# Side-chain changes in a minibinder for an IclR family regulator

The starting design is an 85-residue minibinder that rests its first and fifth helices against the target, an IclR family transcriptional regulator from Pseudomonadota. Every gain, loss and neutral result described here is an estimate from computation, as is every structure, and none is measured.

Target sequence, possibly a single domain: MAQRRVEAVERALTLLEAFNEDHRELSLTELSQATGFYKSTILRLMASLEVFGFVVRDERGIYRIGPACARLSPLAGEGVRLEGLVRPVLEAVRDASGETASFYIRDGDERVCLYRENGRHEVRHHLEQGARLSLDRGAAGRILRGASKAGEIQVSMGEREPSVAAAAIGIFRPGGELLGALALSGPRERFTESLERHRQTLIEKAAELEARLPHGPVTF

Starting design: SADLEEVEEDARETFRDPKFRRFARQNPGLLGPLLGYERGELSPLEAVRAFRRAARRGEVIDDDPDFDFDDFKDFAEDFVERMSQ

The predicted pose of the binder on its target:
């Protein structure tokens, strides 16, 4: 059956995953609240992560992500290169629509928000970069499960959050393999009023992104 | 230190947690030290040492699906080590 896993390693990785764009600095108390771990356990695990440079702790006792993460990032491939292809398209889609633009990939049974550009309206769908969501619901989930052909739009009206609507389109590599999903999302009523414009924007910008993709594999 | 104060307060919060208290009521090796702490007879460290001792001896019945006893065992080990240095 499945490989036996090591709980202490998973807990240490869970502590690293508590950090994100909105929580770049975390105290011991905040880490305990975010993970549900006892503070004595957190201190032990963080001591190991500090030794390897994955976190640092300042004189106030505040934790941040450490330099080991920066050293490992380019080894995971050319994520800057993929981001360099995708982010200008996200900016263009966000600017044309006013709504939040996101790029998702599939990881197992989850979708991961790799890149995001926040919408320009004061009331908007805020989605955290790196967020992991179920594939079971939503427009991007249907794309990532393989439910759509190139150029085909999926729409979601309140499937995950009753007040939020989304539209998504698949981004396919030159050989036809699905790379990910390009999506717009925002408040349901406002989004619905512009749905046809959003569809057209997604189709146009997806084609532009696909035209820039290399014939070989891309790296994240 | 500030860390030791936070760790000790964390233990006090754990002692007040309804899930832990329900689990402890089912286990004399946990209930006795918990009550000793509440009566002022035991410090937090003395209470957790007693919890750790009961766990190490296999004297705790782990049949409450809402309480993660394996996690609690690790807490007890980590707490005693941290607070005893």
């Amino acid at each position: 059956m499945a490989q036996r896993r090591v709980e202490a390693v998973e807990r240490a990785l869970t502590l690293l995953e508590a950090f994100n764009e909105d929580h770049r600095e975390l105290s011991l108390t905040e880490l305990s609240q975010a993970t549900g771990f006892y503070k004595s356990t957190i201190l032990r695990l963080m001591a190991s992560l500090e030794v390897f440079g994955f976190v640092v702790r300042d004189e106030r006792g505040i934790y941040r992500i450490g330099p080991a993460c920066a050293r490992l990032s380019p080894l995971a491939g050319e994520g800057v290169r993929l981001e360099g292809l995708v982010r200008p398209v996200l900016e263009a889609v966000r600017d044309a629509s006013g709504e939040t633009a996101s790029f998702y990939i599939r990881d197992g049974d989850e979708r991961v928000c790799l890149y995001r550009e926040n919408g320009r309206h004061e009331v908007r769908h805020h989605l955290e970069q790196g967020a992991r969501l179920s594939l079971d619901r939503g427009a991007a989930g249907r794309i990532l499960r393989g439910a759509s052909k190139a150029g085909e739009i999926q729409v979601s009206m309140g499937e995950r959050e009753p007040s939020v609507a989304a539209a998504a389109i698949g981004i396919f590599r030159p050989g036809g393999e699905l790379l990910g999903a390009l999506a717009l999302s925002g408040p349901r009523e406002r989004f619905t009023e512009s749905l046809e414009r959003h569809r057209q924007t997604l189709i146009e910008k997806a084609a532009e992104l696909e035209a820039r993709l290399p014939h070989g594999p891309v790296t994240f | 230190s500030a860390d030791l104060e936070e760790v000790e307060e964390d233990a006090r919060e754990t002692f007040r947690d309804p899930k832990f208290r329900r689990f402890a009521r089912q286990n004399p090796g946990l209930l006795g030290p918990l009550l000793g702490y509440e009566r002022g007879e035991l410090s937090p460290l003395e209470a957790v040492r007693a919890f750790r001792r009961a766990a190490r001896r296999g004297e705790v019945i782990d049949d409450d699906p809402d309480f993660d006893f394996d996690d609690f065992k690790d807490f007890a080990e980590d707490f005693v080590e941290r607070m005893s240095q």

On binder helix 1, D3, E6, V7, D10 and T14 meet a target surface formed by L28, T29, Y38, K39, S40, L43 and R57. On binder helix 5, D71, D74, F75, D78 and R82 run from the target's E7 and R11, past its loop residue Y38, to the helix bearing S40, T41, L43 and R44. Each design is made from the best one so far, called the parent, and compared with it.

## What does D10E+P65G do?

Predicted binding is reduced. Binder D10 lies against target K39 and hydrogen-bonds to its backbone, while binder P65 sits in a loop with no steady target contact. The new design cannot be placed reliably, and the effects of the two changes cannot be separated.

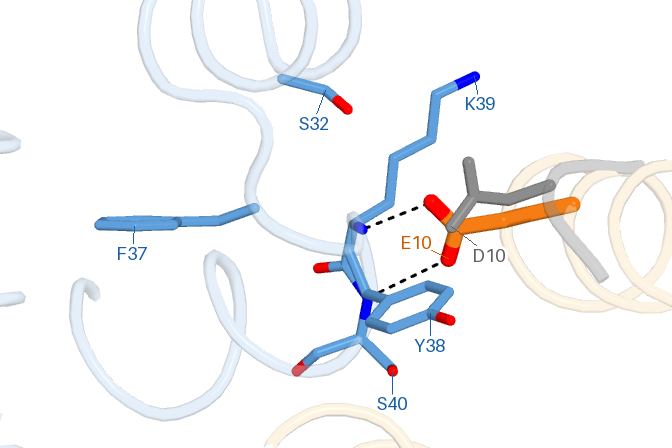
D10E near target Y38, K39 and S40, with the old side chain gray, the new one orange and target residues blue. The close-ups each come from a single predicted structure, whose polar contacts are dashed; a bond that most other predictions lack is treated as absent in the text.

## How does F72D fare?

It brings a large predicted loss. Binder F72, on helix 5, only grazes target Y38, so direct contact explains little, and the model finds no dependable position for the new design. The phenylalanine may support the binder's own fold in a way a charged aspartate cannot.

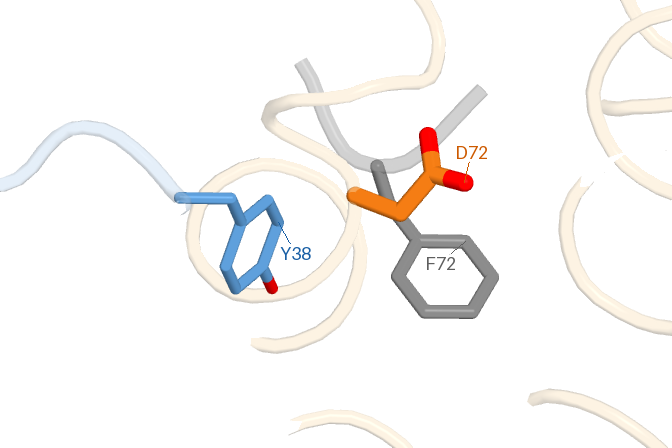
F72D beside target Y38.

## What follows from D3F+D10L?

Predicted affinity falls sharply, and the binding arrangement becomes uncertain. Neither hydrophobic replacement can reproduce the parent's polar bonds, a salt bridge from binder D3 to target R57 and a hydrogen bond from binder D10 to the target backbone. Either change, or both, could be responsible.

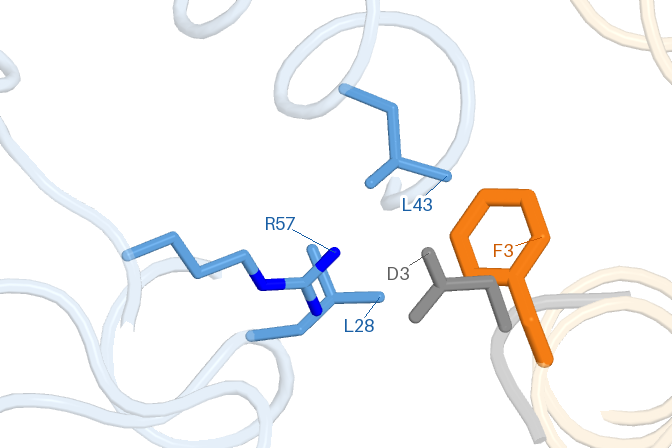
D3F laid onto the parent's pose, with target L28, L43 and R57.

## What happens with E6K?

The result is a predicted loss. Binder E6 rests against target L28, hydrogen-bonds to T29 and forms a salt bridge with K39. The lysine design has no trustworthy placement, but repulsion from the target's positive K39 is a plausible cause.

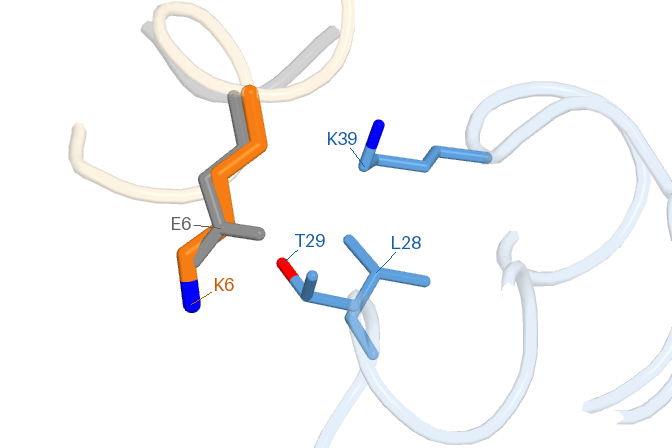
E6K among target L28, T29 and K39.

## How does D74Q compare with the parent?

Predicted binding is improved, and this design becomes the parent. Binder D74 forms a salt bridge with target R11 but also sits near the negative target E7. Neutral glutamine gives up the bridge and leans on target R44. Relief from repulsion may outweigh the lost attraction.

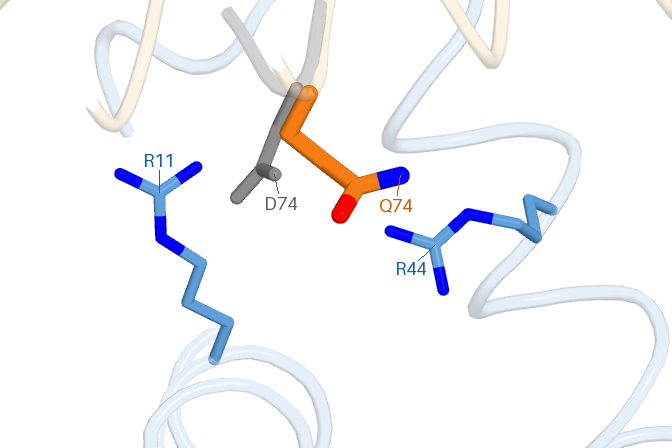
D74Q with target R11 and R44.

## What does D71N do?

Predicted affinity rises, and D71N is carried forward with D74Q. Binder D71 pairs its charge with target R11 and lies against Y38. Asparagine keeps the Y38 contact and hydrogen-bonds to both R11 and the backbone of target G36. Its amide can donate a hydrogen bond, which aspartate cannot, and this probably suits the loop.

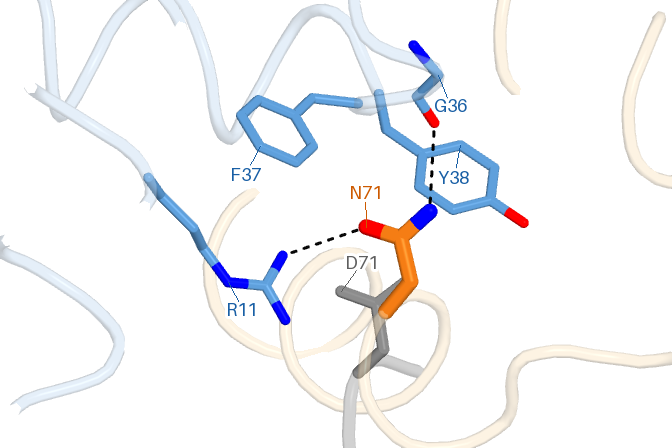
D71N beside target R11, G36, F37 and Y38.

## What is the effect of D78Q?

The predicted loss is large. Binder D78 nestles against target S40, T41 and R44, with a hydrogen bond to T41 and a salt bridge to R44. Glutamine is longer and uncharged, and yields no convincing complex. This spot appears to suit a short acid.

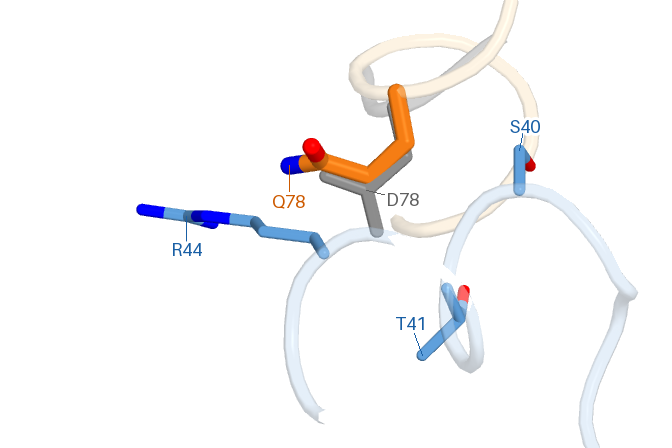
D78Q among target S40, T41 and R44.

## How does D10I fare?

Predicted binding is greatly reduced, with no reliable placement on the target. Isoleucine's branched hydrocarbon side chain cannot replace binder D10's hydrogen bond to the backbone of target K39. This single change shows that position 10 matters, probably through that bond.

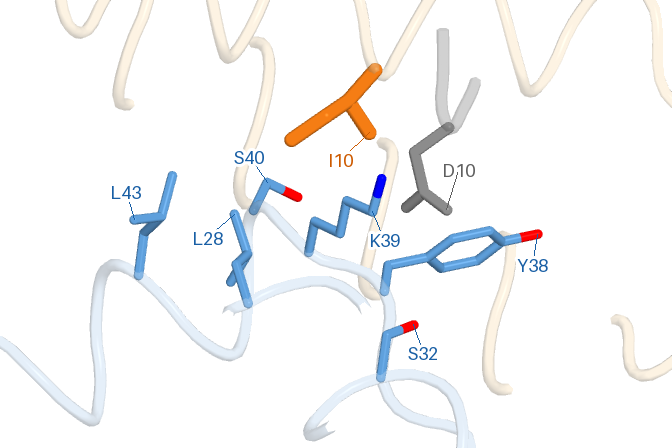
D10I with nearby target residues, including Y38, K39 and S40.

## What comes of V7Q+D10Q?

Predicted affinity drops steeply. Binder V7 fits against target K39 and S40, next to the backbone bond made by binder D10. Two longer side chains may crowd this close approach, but the new arrangement is uncertain and neither change is tested alone.

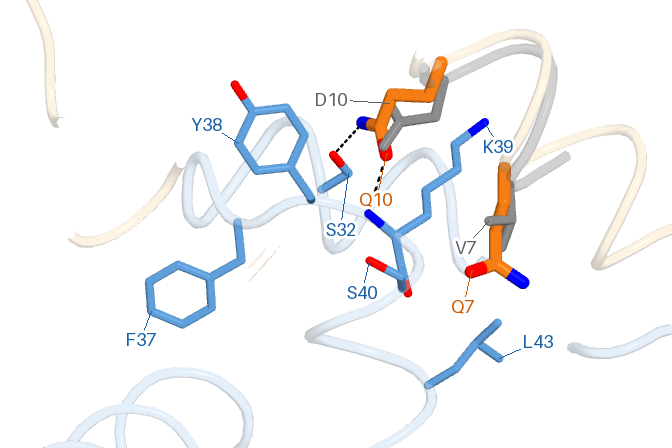
V7Q+D10Q near target Y38, K39, S40 and L43.

## What does D10E+Q74N do?

This pair gives a predicted loss. Binder E10 keeps the bond to the target K39 backbone and adds contact with Y38, while binder N74, like Q74 in this parent, only brushes the target. Elsewhere, binder E6 loses its contacts with target L28 and T29. The longer glutamate may shift helix 1, although Q74N could also contribute.

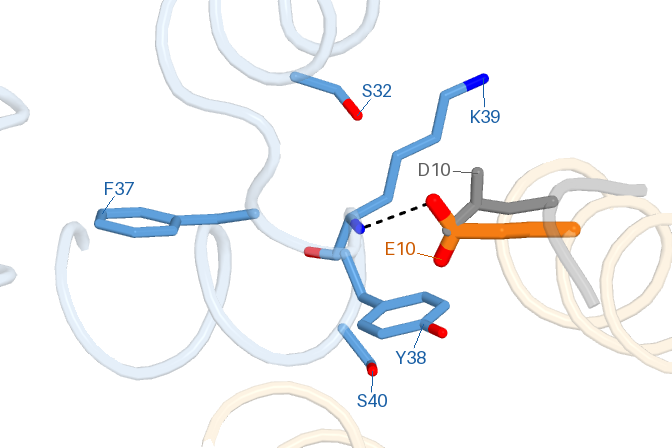
D10E beside target Y38, K39 and S40.

## How does E6A compare?

Predicted binding is essentially unchanged, and the parent is kept. Alanine only skims target L28 and K39, giving up the hydrogen bond to T29 and the salt bridge to K39. Those bonds apparently bring little net benefit, perhaps because water competes for them.

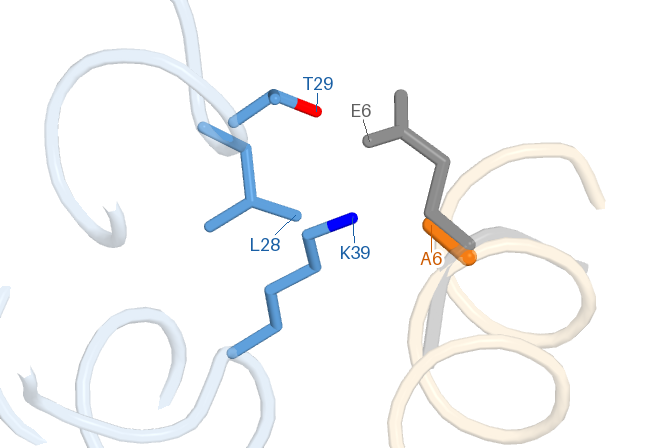
E6A with target L28, T29 and K39.

## What happens with F75Y?

Predicted affinity falls a long way. Both rings lie against target Y38 from binder helix 5, so the contacts do not explain the result. The added hydroxyl may be hard to accommodate at the interface.

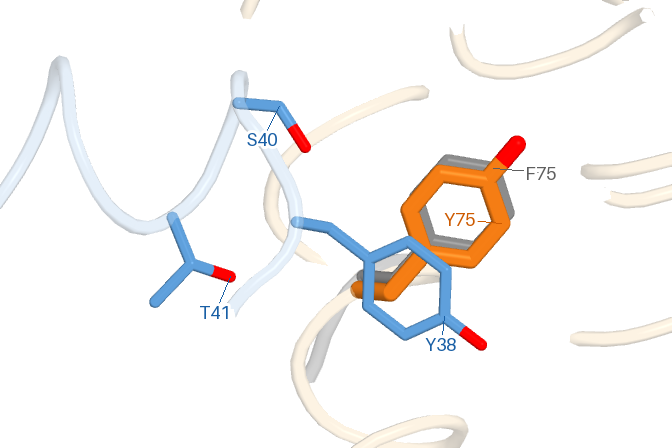
F75Y near target Y38, S40 and T41.

## What does D10L do alone?

It causes a large predicted loss and leaves the complex poorly defined. Like isoleucine, leucine has no side-chain group to bond with the backbone of target K39. D10L could therefore account for the earlier D3F+D10L result, though that does not make D3F harmless.

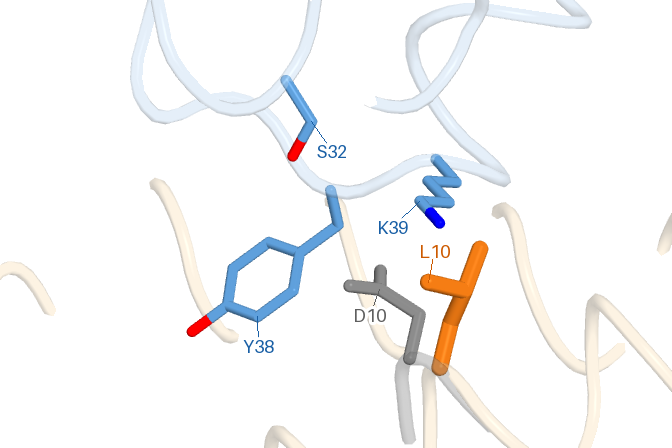
D10L laid onto the parent's pose, with target S32, Y38 and K39.

## How does N71T fare?

Predicted binding is strongly reduced. Threonine still meets target Y38 but loses asparagine's hydrogen bonds to target R11 and G36. It may be too short to reach those partners and too small to compensate through packing.

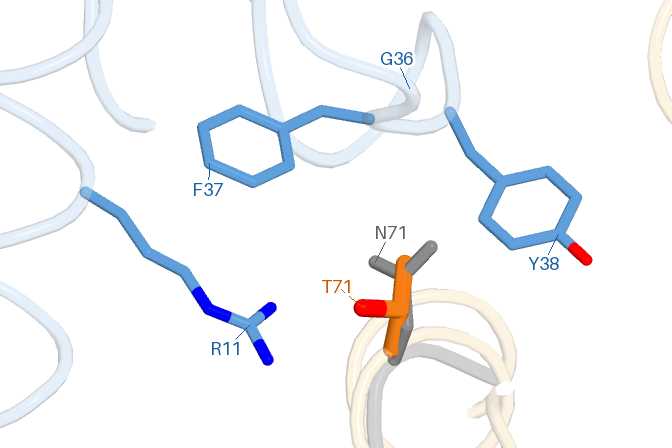
N71T among target R11, G36, F37 and Y38.

## What follows from T14I+F79Q?

A large predicted loss follows, with no dependable model of the complex. In the parent, binder T14 rests on target Y38 and binder F79 makes only glancing contact with target S40. Isoleucine might crowd Y38, or glutamine might loosen the binder's own packing, but the pair cannot tell these apart.

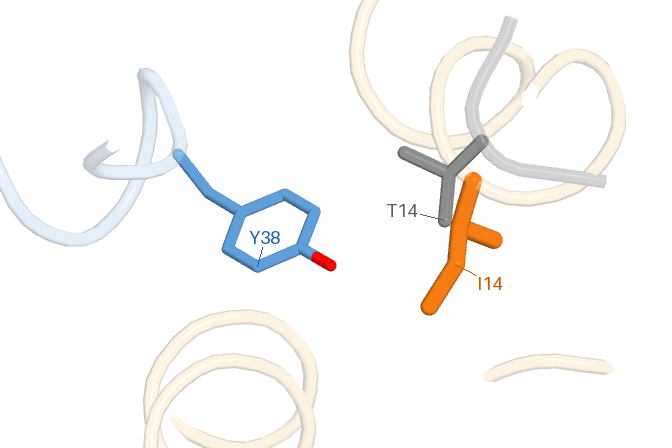
T14I laid onto the parent's pose beside target Y38.

## What is the effect of E6F?

Predicted affinity falls. Phenylalanine loses glutamate's polar bonds and only brushes target L28, T29 and K39, although binder D10 gains a salt bridge to K39. Since alanine is tolerated here, the bulky ring is a likelier cause than the missing bonds.

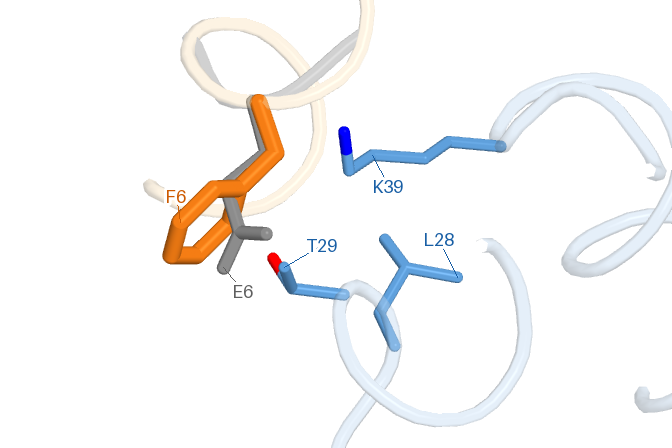
E6F beside target L28, T29 and K39.

## How does D3Y compare?

Predicted binding is reduced. Binder D3 touches target L43 and forms a salt bridge with R57. Tyrosine spreads across target L28, L43 and R57 and hydrogen-bonds to R57, while binder E6 adds packing against target K39. The broader contact apparently does not repay the lost charge pairing.

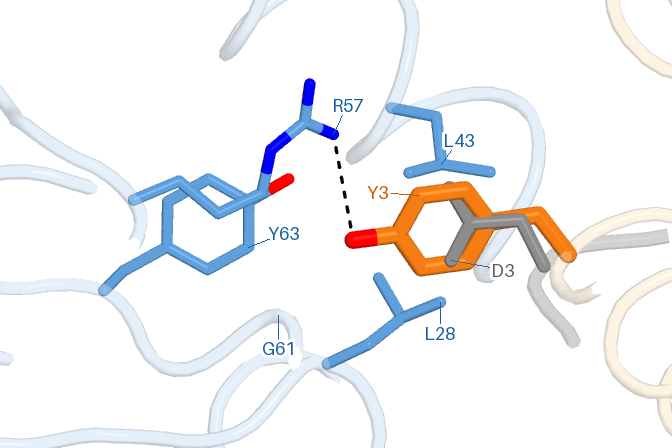
D3Y with nearby target residues, including L28, L43 and R57.

## What does N71L+R82L do?

The pair gives a predicted gain, and both changes are kept. Binder L71 trades hydrogen bonds for packing against target R11, F37 and Y38. Binder R82 meets only target L43, whereas L82 also reaches S40 and R44 and removes a positive charge near that arginine. Binder E81 now touches target R44, and binder D70 comes near the like-charged target E7. Better nonpolar packing may explain the gain, but neither leucine can be credited alone.

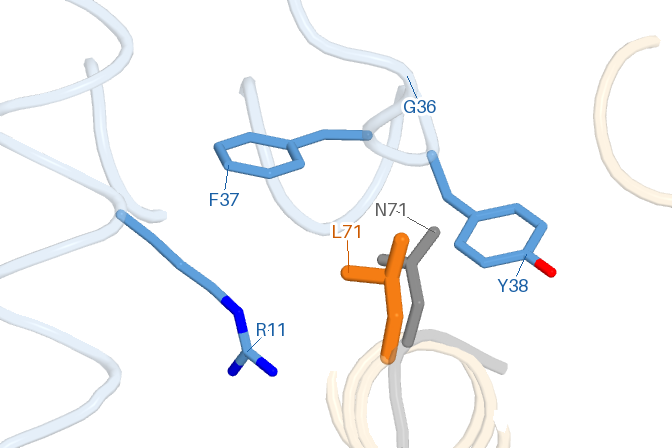
N71L beside target R11, G36, F37 and Y38.

## What this target wants from a binder

The best design carries D71L+D74Q+R82L relative to the start. Its predicted binding is greatly improved, and its interface is modelled with confidence.

Final design: SADLEEVEEDARETFRDPKFRRFARQNPGLLGPLLGYERGELSPLEAVRAFRRAARRGEVIDDDPDFDFDLFKQFAEDFVELMSQ

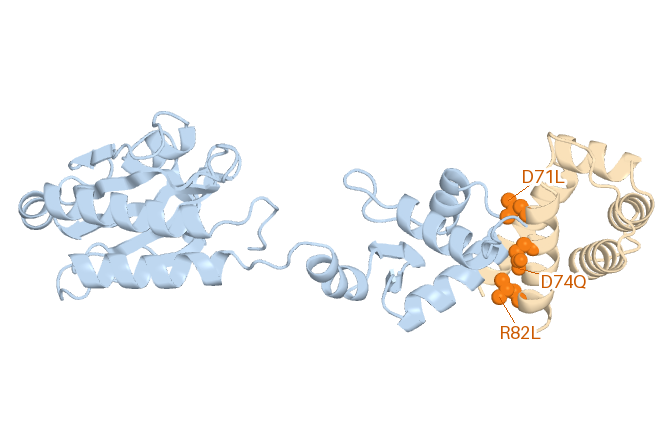
The final complex, with the target pale blue, the binder pale orange and side chains that differ from the start as orange spheres.

The predictions favor aspartate at binder position 10, against the target K39 backbone, and at 78, against target T41 and R44. They also prefer aspartate to tyrosine at binder position 3, facing target R57. Phenylalanine is favored at binder position 75, against target Y38, and at 72, possibly for the fold. Binder V7, T14 and F79 are reasonable to keep, though they are changed only in pairs.

Along helix 5, the predictions favor neutral glutamine at 74 and leucines at 71 and 82 together. Asparagine also suits 71, while threonine does not. Binder position 6 accepts glutamate or alanine but disfavors lysine and phenylalanine. Other changes to avoid, according to the predictions, are hydrophobic side chains at 10, aspartate at 72, tyrosine at 75 and glutamine at 78.